# Designing a minibinder against a Gluconobacter ArsC family reductase

A surface rich in arginine poses a chemical problem: its charged groups are well solvated, and a partner that covers them must repay the loss of water. The site considered here, on an ArsC family reductase from Gluconobacter, was such a surface. Every structure and binding outcome below was computed, and none was measured.

Target sequence: MTATLTIYGIASCDTMRKARAWLADHAISVTFHDYRKDGLERSRLEDWVGRLGWEKLLNRSGTTFRRLAPEVRDNIDEERAVALMLEHPAMIRRPVLEGPDVLLVGFRPDDYAATLAGFSDPERAP

Starting binder sequence: SEEQKALDKARKNLRDDLLDQFDHYQKTGNTKQFEKDFRTVVKEYVKPSPERDRIIEKYIKRLIALRNSSEEEAFNVIKKGAEELIKLRASQ

Backbone model:
Amino acid sequence: MTATLTIYGIASCDTMRKARAWLADHAISVTFHDYRKDGLERSRLEDWVGRLGWEKLLNRSGTTFRRLAPEVRDNIDEERAVALMLEHPAMIRRPVLEGPDVLLVGFRPDDYAATLAGFSDPERAP
Amino acid sequence: SEEQKALDKARKNLRDDLLDQFDHYQKTGNTKQFEKDFRTVVKEYVKPSPERDRIIEKYIKRLIALRNSSEEEAFNVIKKGAEELIKLRASQ
């Protein structure tokens, strides 16, 4: 049984739109999980953090992060990062693309091309 | 109350989502995309009404005028916008 690709994020994100357009242009099917609507389980976030490291997943460049108290910003570890992202989903870097042997954060066309070479559906390609 | 807690959570989430859109707008300068994304975010939280749409357009205009202004000023405007919108949601 082949697991499908799932792209996590929110619909109103420009990077999400770019990633989804790239996937469509390359005839790669993906299920969209909008975690603002459907939530995100702690266990899934913990799995991602364990595989990627929290530094890769926690968005520290936005206003939401910068407005945290200095004590919070200066003392982040794996458990605190998971707690922050559950409380502030806006701090989860997006998209997250997940599937069999696939876990990518953010959208970089070169990374998508390198990782997803075997996922194209020739019946859908232009 | 459970109802008040749900409204407080929605207000915080709406504020944060709008901040993300404005942060992106600060980087791109794409006004039309910002307007579309702002509206899309608000529509996830507040049912259609003329008052909702009036509030949306008011805050879009204010935030476009604040591009490249202080981060604190923009934050306070977005915070106030989220408060108004969730107050409207609570009355629906």

The 92-residue helical binder met the target through helices 1, 2 and 4. Each design was made from, and compared with, the best one so far, called the incumbent. All replacements were in the binder.

## 1. Glutamate 72 to lysine

Glu72, in helix 4, formed a salt bridge with target Arg67. Once it became lysine, the predicted interaction was undermined, and the starting design remained the incumbent. Lys72 found no steady partner, and binder Asn13 lost its contacts with target Arg36. The charge reversal probably turned an attraction into a repulsion.

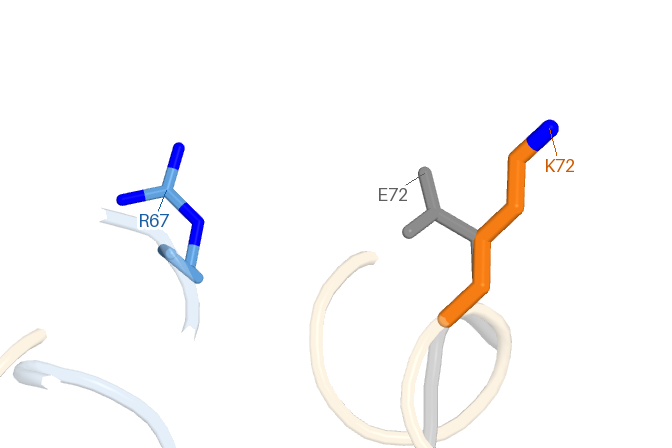
Glutamate 72 to lysine beside target Arg67, with the old side chain in gray, the new one in orange and target residues in blue. Here and below, any dashes link polar atoms that lie close in one sampled model; the discussion ignores those that don't recur across predictions.

## 2. Aspartate 23 to proline

Asp23, in helix 1, hydrogen-bonded to both the backbone and side chain of target Thr63. With proline included, the binder was predicted to underperform the incumbent by a wide margin, and the design was dropped. No reliable bound arrangement emerged. Proline lacks a polar side chain and interrupts helical hydrogen bonding, and either could have been responsible.

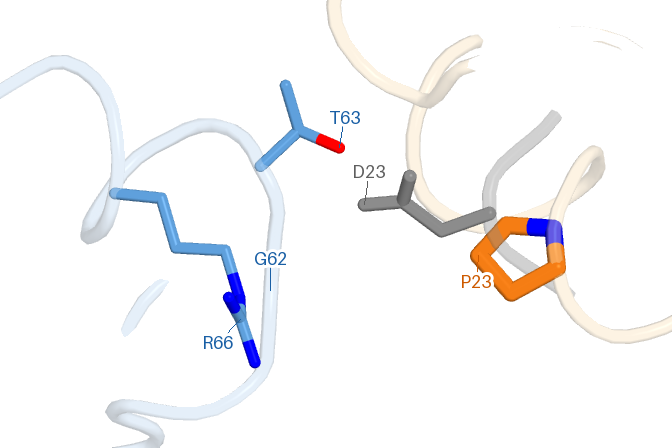
Aspartate 23 to proline, with target Gly62, Thr63 and Arg66.

## 3. Aspartate 17 to tryptophan

Asp17, in helix 1, formed a salt bridge with target Arg36. The tryptophan variant was classed as affinity-enhancing in the predictions and became the incumbent. Trp17 lay against target Ile10, Tyr35, Arg36, Pro89 and Ala90. Nearby, binder Gln21 gained a hydrogen bond to target Ser12, while binder Asn13 left Arg36. Covering this largely nonpolar patch with an indole ring was apparently worth more than the ion pair.

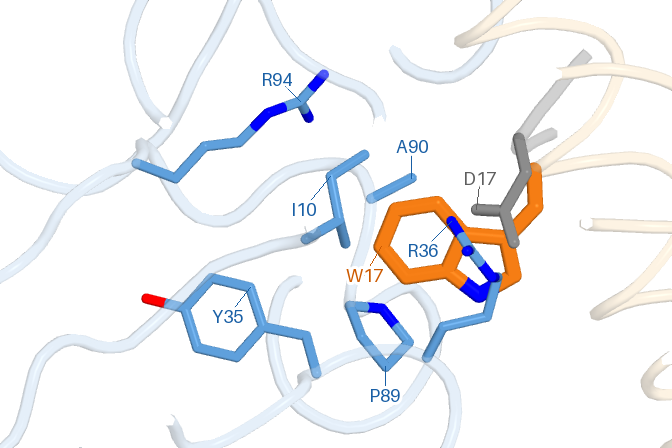
Aspartate 17 to tryptophan, with target Ile10, Tyr35, Arg36, Pro89 and Ala90.

## 4. Phenylalanine 75 to leucine

Phe75, in helix 4, rested against target Arg67. The leucine variant showed poorer predicted binding and was discarded. Leu75 still touched Arg67, and binder Asp16 gained a salt bridge to it, but binder Arg15 came close to the same positive charge, and binder Glu44 lost a bridge to target Arg36. A flat aromatic face may have held the arginine better than a branched aliphatic group.

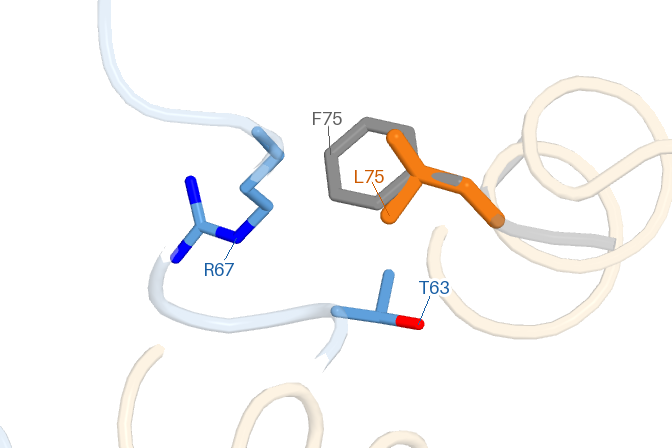
Phenylalanine 75 to leucine, with target Thr63 and Arg67.

## 5. Aspartate 23 to glutamate and glutamate 71 to glutamine

Both residues touched target Thr63, and Glu71, in helix 4, also paired with target Arg66. In the predictions, the two replacements appeared to compromise binding severely, and neither was kept. Glu23 made the same kinds of contact as aspartate, while Gln71 hydrogen-bonded to Thr63 without the Arg66 bridge. The lost ion pair was a plausible cause, but strain from the longer side chain at 23 could not be excluded.

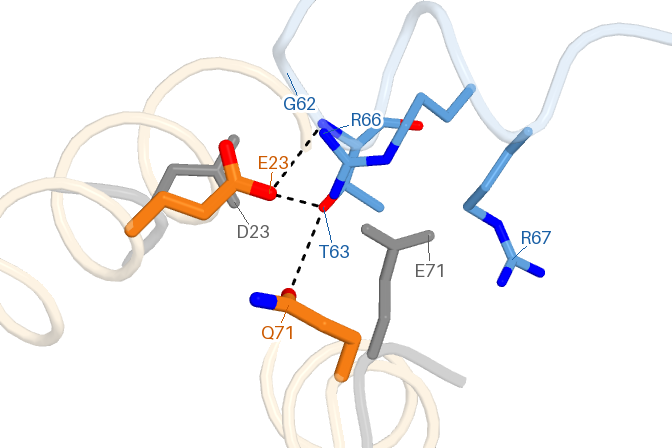
Aspartate 23 to glutamate and glutamate 71 to glutamine, with target Gly62, Thr63, Arg66 and Arg67.

## 6. Histidine 24 to asparagine and serine 69 to glycine

His24, in helix 1, lay against target Asp14 and hydrogen-bonded to it, whereas Ser69 sat in a loop with no steady target contact. Once both were replaced, the modelled interaction was strengthened, and this design became the incumbent. Asn24 only grazed Asp14, and Gly69 had no lasting partner, so the contacts did not explain the gain. Glycine may have eased the loop, but neither replacement could be credited alone.

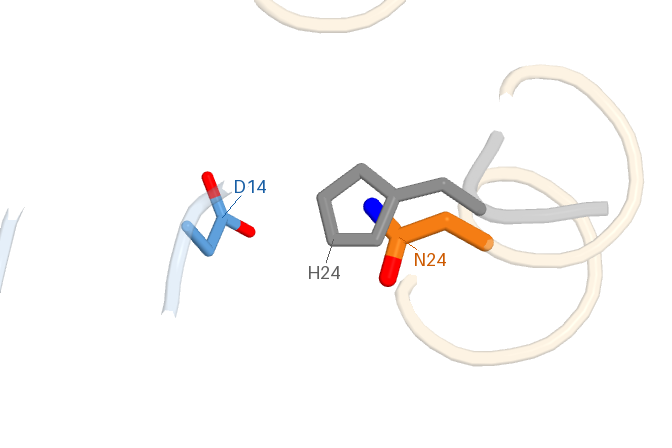
Histidine 24 to asparagine, with target Asp14.

## 7. Arginine 89 to lysine

Binder Arg89, in helix 4, had no persistent contact with the target. With lysine there, the binder was expected to track the incumbent closely, and the replacement was not adopted. Lys89 also stayed clear of the interface, where preserving the charge presumably left little to change.

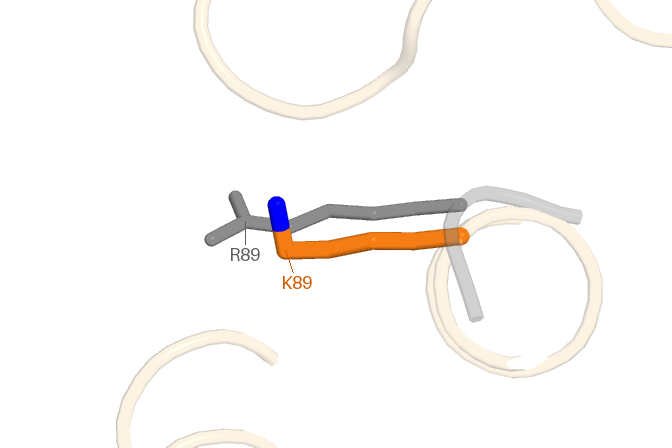
Arginine 89 to lysine, with no target residue near enough to be drawn.

## 8. Alanine 65 to lysine

Ala65, in helix 3, made no steady contact with the target. The lysine variant was classed as enhancing predicted affinity and became the incumbent. Lys65 did not engage the target either, so any benefit was probably indirect, perhaps through the binder's own fold.

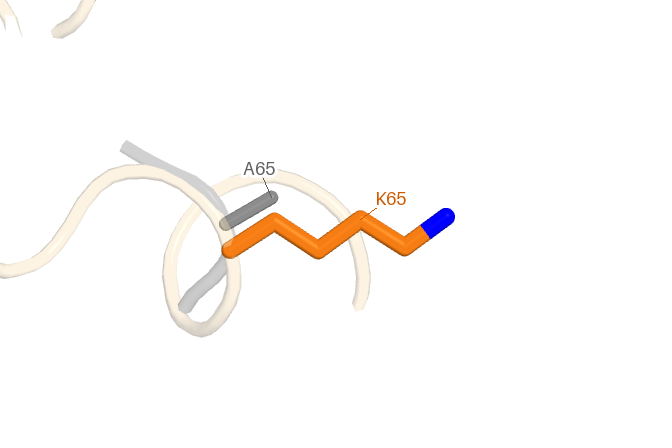
Alanine 65 to lysine, with no target residue within drawing range.

## 9. Arginine 15 to histidine and aspartate 23 to histidine

In helix 1, Arg15 brushed target His88, while Asp23 lay against target Gly62 and Thr63 and hydrogen-bonded to the latter. The double variant showed much poorer predicted binding and was rejected. His15 had no steady contact, and His23 touched only Gly62. Binder Lys12 also lost its hydrogen bond to the backbone of target Glu87. The missing Thr63 bonds were the likeliest cause, although the replacements were not separated.

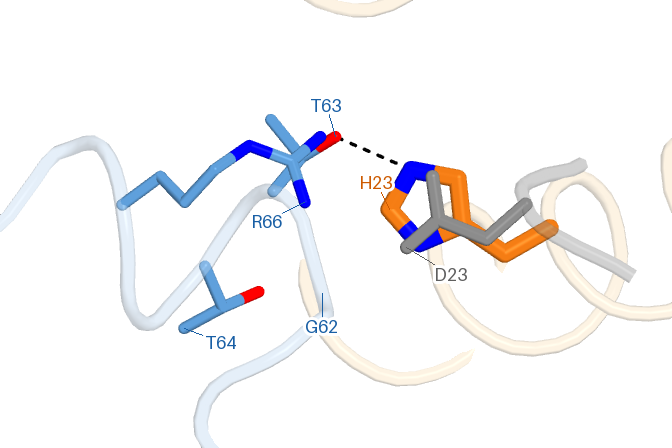
Aspartate 23 to histidine, with target Gly62, Thr63, Thr64 and Arg66.

## 10. Aspartate 37 to glutamate and tyrosine 45 to histidine

In helix 2, Asp37 touched target Ser12 and paired with target Arg17, close to the like charge of target Asp14. Tyr45 only skimmed target Arg36. Together the replacements appeared neutral for modelled binding, and the incumbent stood. Glu37 hydrogen-bonded to Ser12 but left both charged neighbours, and His45 had no steady partner. Hydrogen bonds from binder Gln21 to Ser12 and binder Asn24 to Asp14 also disappeared. Gains and losses may have cancelled, or these contacts may have contributed little.

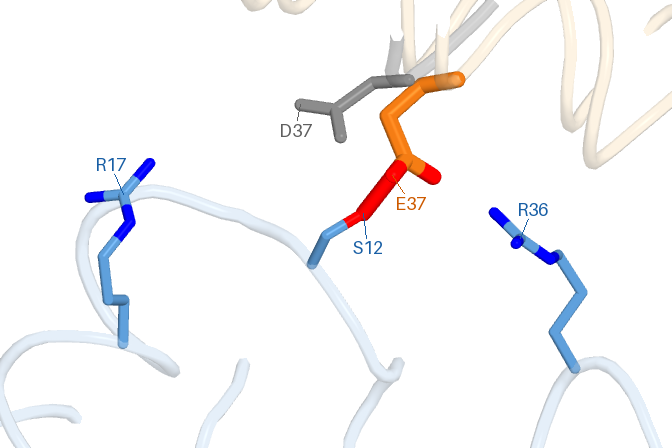
Aspartate 37 to glutamate, with target Ser12, Arg17 and Arg36.

## 11. Tryptophan 17 to aspartate and threonine 28 to serine

Trp17 covered the target patch around Ile10, Tyr35 and Pro89, and Thr28, also in helix 1, lightly touched target Asp14. Once both replacements were made, the predicted interaction was badly undermined, and neither was retained. Asp17 recovered its bridge to target Arg36, binder Asp23 gained one to target Arg66, and Ser28 had no steady contact. The new ion pairs seemingly could not make up for the uncovered patch, though a contribution from Ser28 remained possible.

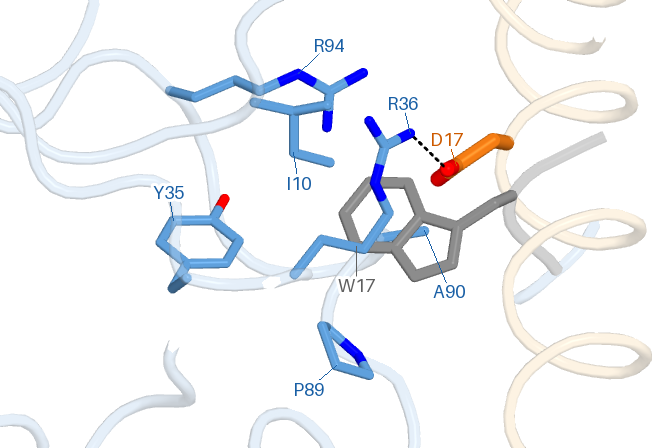
Tryptophan 17 to aspartate, with target Ile10, Tyr35, Arg36, Pro89 and Ala90.

## 12. Aspartate 16 to asparagine

Asp16, in helix 1, lay against target Thr64 and hydrogen-bonded to target His88. With asparagine included, the binder was predicted to underperform the incumbent, which stayed in place. Asn16 kept the His88 bond but left Thr64, and binder Lys12 lost its bond to the target Glu87 backbone. Because the two side chains are similar in size, the result pointed toward a role for the negative charge.

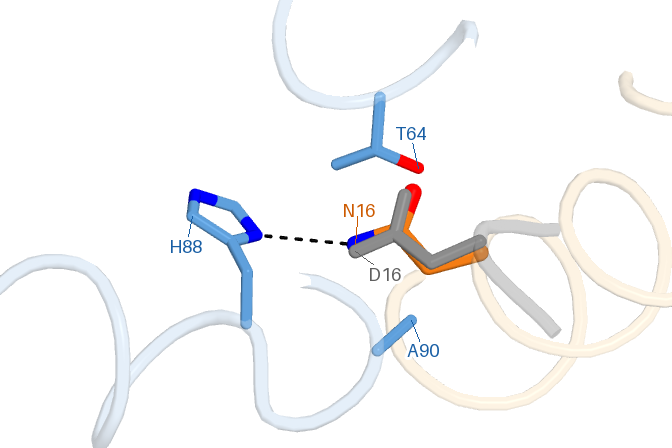
Aspartate 16 to asparagine, with target Thr64, His88 and Ala90.

## 13. Tryptophan 17 to aspartate

Here Trp17, which spanned target Ile10, Tyr35, Arg36, Pro89 and Ala90, was replaced alone. The variant was classed as strongly affinity-lowering in the predictions and was dropped. Asp17 touched and paired with Arg36 only, and binder Gln21 lost a hydrogen bond to target Ser12. This replacement was therefore sufficient for a loss like that in design 11, supporting the value of nonpolar coverage here.

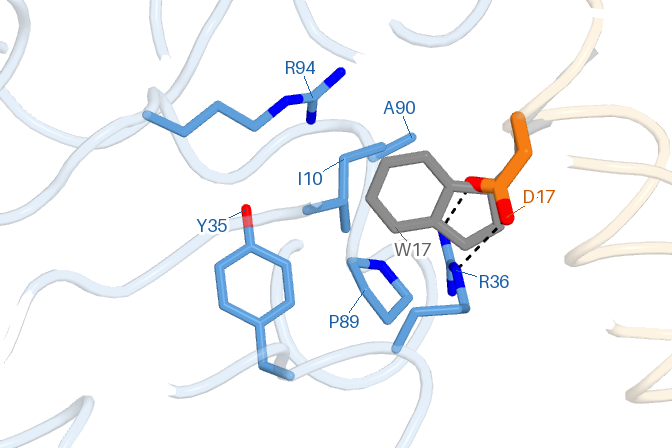
Tryptophan 17 to aspartate alone, with target Ile10, Tyr35, Arg36, Pro89 and Ala90.

## 14. Arginine 15 to threonine

Arg15, in helix 1, made only glancing contact with target His88. The threonine variant showed essentially unchanged predicted binding and was not carried forward. Thr15 had no steady partner, binder Val41 reached target Arg36, and binder Asn24 lost its bond to target Asp14. The arginine thus seemed dispensable, which cast further suspicion on His23 in design 9.

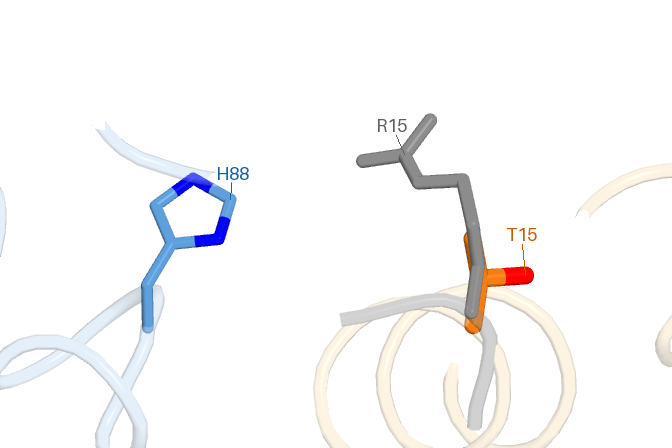
Arginine 15 to threonine, with target His88.

## 15. Threonine 40 to glutamine and glutamate 44 to leucine

In helix 2, Thr40 rested on target Ser12. Glu44 paired with target Arg36 and touched target Lys37, near the like charge of target Asp34. In the computation, the replacements appeared to compromise binding heavily, and both were discarded. The complex could not be placed with confidence. Leucine may have left the basic residues without a partner, or glutamine may have crowded Ser12.

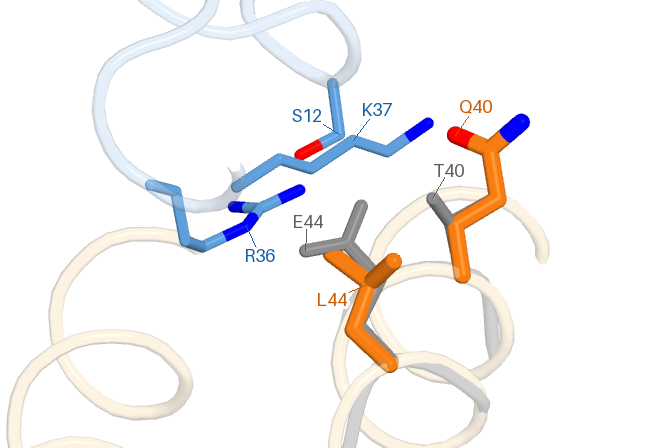
Glutamate 44 to leucine and threonine 40 to glutamine, with the variant laid onto the earlier design's pose beside target Ser12, Arg36 and Lys37.

## 16. Aspartate 16 to serine

Asp16 of helix 1 contacted target Thr64 and His88. Once it became serine, the modelled interaction was weakened, and the incumbent was retained. Ser16 hydrogen-bonded to Thr64 but not His88, and the bond from binder Lys12 to target Glu87 was again lost. Asparagine and serine each engaged just one of the two partners, suggesting that the carboxylate helped to hold both.

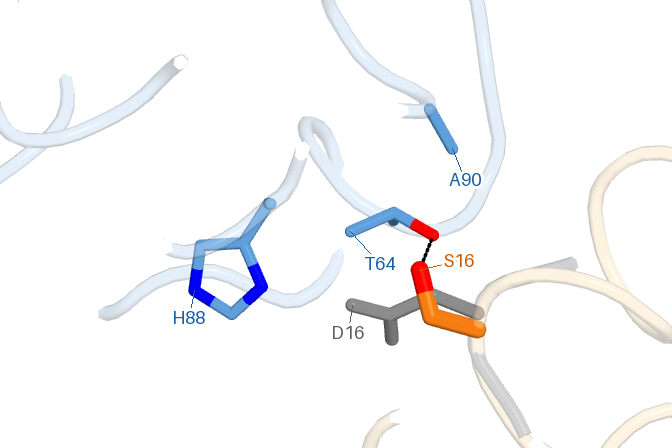
Aspartate 16 to serine, with target Thr64, His88 and Ala90.

## 17. Glutamate 44 to glutamine

Glu44, in helix 2, formed a salt bridge with target Arg36 and lay against target Lys37. With glutamine included, the binder was expected to fall far short of the incumbent, and the design was rejected. Gln44 had no steady contact, and binder Lys12, Gln21 and Asn24 each lost a hydrogen bond to the target. Since the shape was nearly conserved, the charge was probably what mattered, consistent with design 15.

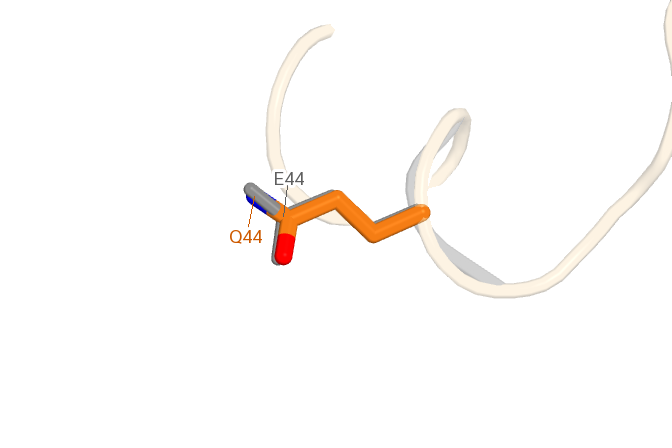
Glutamate 44 to glutamine, with the old binder laid onto the new pose and no target residue close enough to be drawn.

## 18. Aspartate 20 to glutamate

Asp20, in helix 1, formed a salt bridge with target Arg94. The glutamate variant was classed as sharply lowering predicted affinity and was not kept. Glu20 retained the bridge and also pressed against Arg94, so no lost contact explained the result. The extra methylene may have been too much for the available space.

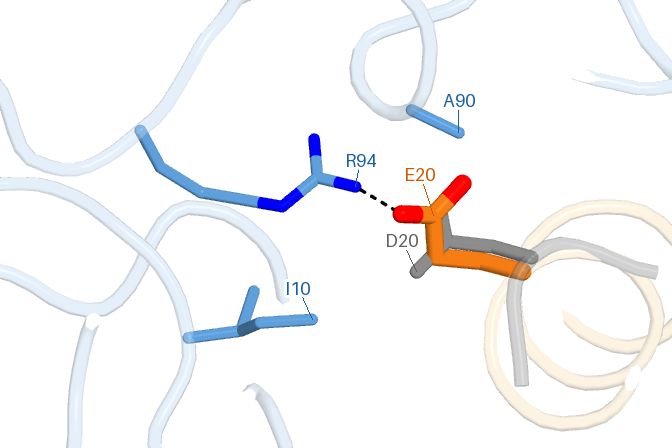
Aspartate 20 to glutamate, with target Ile10, Ala90 and Arg94.

## 19. Tryptophan 17 to arginine and glutamate 72 to methionine

Trp17, in helix 1, covered the largely nonpolar patch beside target Arg36, and Glu72, in helix 4, paired with target Arg67. The double variant showed far poorer predicted binding and was dropped. No dependable bound structure was obtained. Arginine would have brought a positive charge near Arg36, and methionine could not form the Arg67 bridge. Both were plausible causes, as each position had already proved sensitive alone.

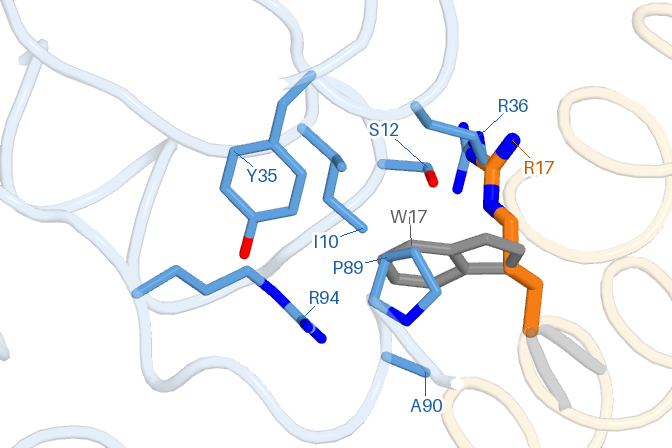
Tryptophan 17 to arginine, with the variant laid onto the earlier design's pose beside target Ile10, Tyr35, Arg36, Pro89, Ala90 and Arg94.

## What the target favored

Design 8 was the best overall, with a confidently modelled interface and far better predicted binding than the start. It carried aspartate 17 to tryptophan, histidine 24 to asparagine, serine 69 to glycine and alanine 65 to lysine.

Final binder sequence: SEEQKALDKARKNLRDWLLDQFDNYQKTGNTKQFEKDFRTVVKEYVKPSPERDRIIEKYIKRLIKLRNGSEEEAFNVIKKGAEELIKLRASQ

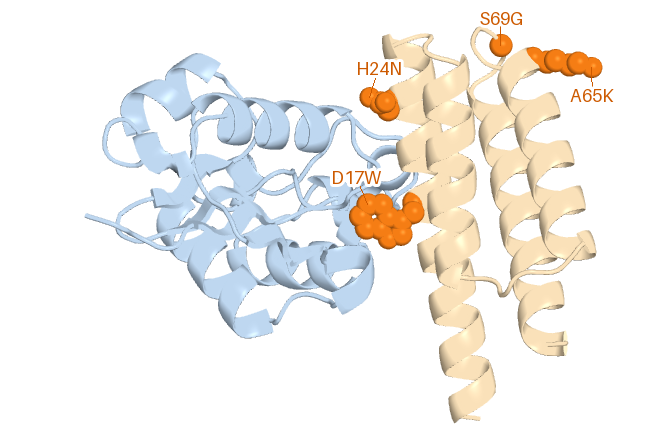
The whole final complex, with the target in pale blue, the binder in pale orange and the side chains that differ from the start as orange spheres.

The predictions favored a large aromatic side chain at binder position 17, covering target Ile10, Tyr35, Arg36, Pro89 and Ala90, surrounded by well-placed acids. These were Asp20 for target Arg94, Glu44 for target Arg36, Glu72 for target Arg67, and Asp16 for target Thr64 and His88. Asp23 against target Thr63 also appeared important, as did Glu71 against target Arg66, although the latter was never replaced alone. At binder position 75, phenylalanine was preferred to leucine against Arg67.

Binder positions 15 and 89, and 37 and 45 together, tolerated change, while the contacts left the gains involving 24, 65 and 69 unexplained. The predictions weighed against a charged residue at 17, proline at 23, neutralizing the acids at 16 or 44, reversing the charge at 72, and lengthening Asp20 even with its salt bridge intact.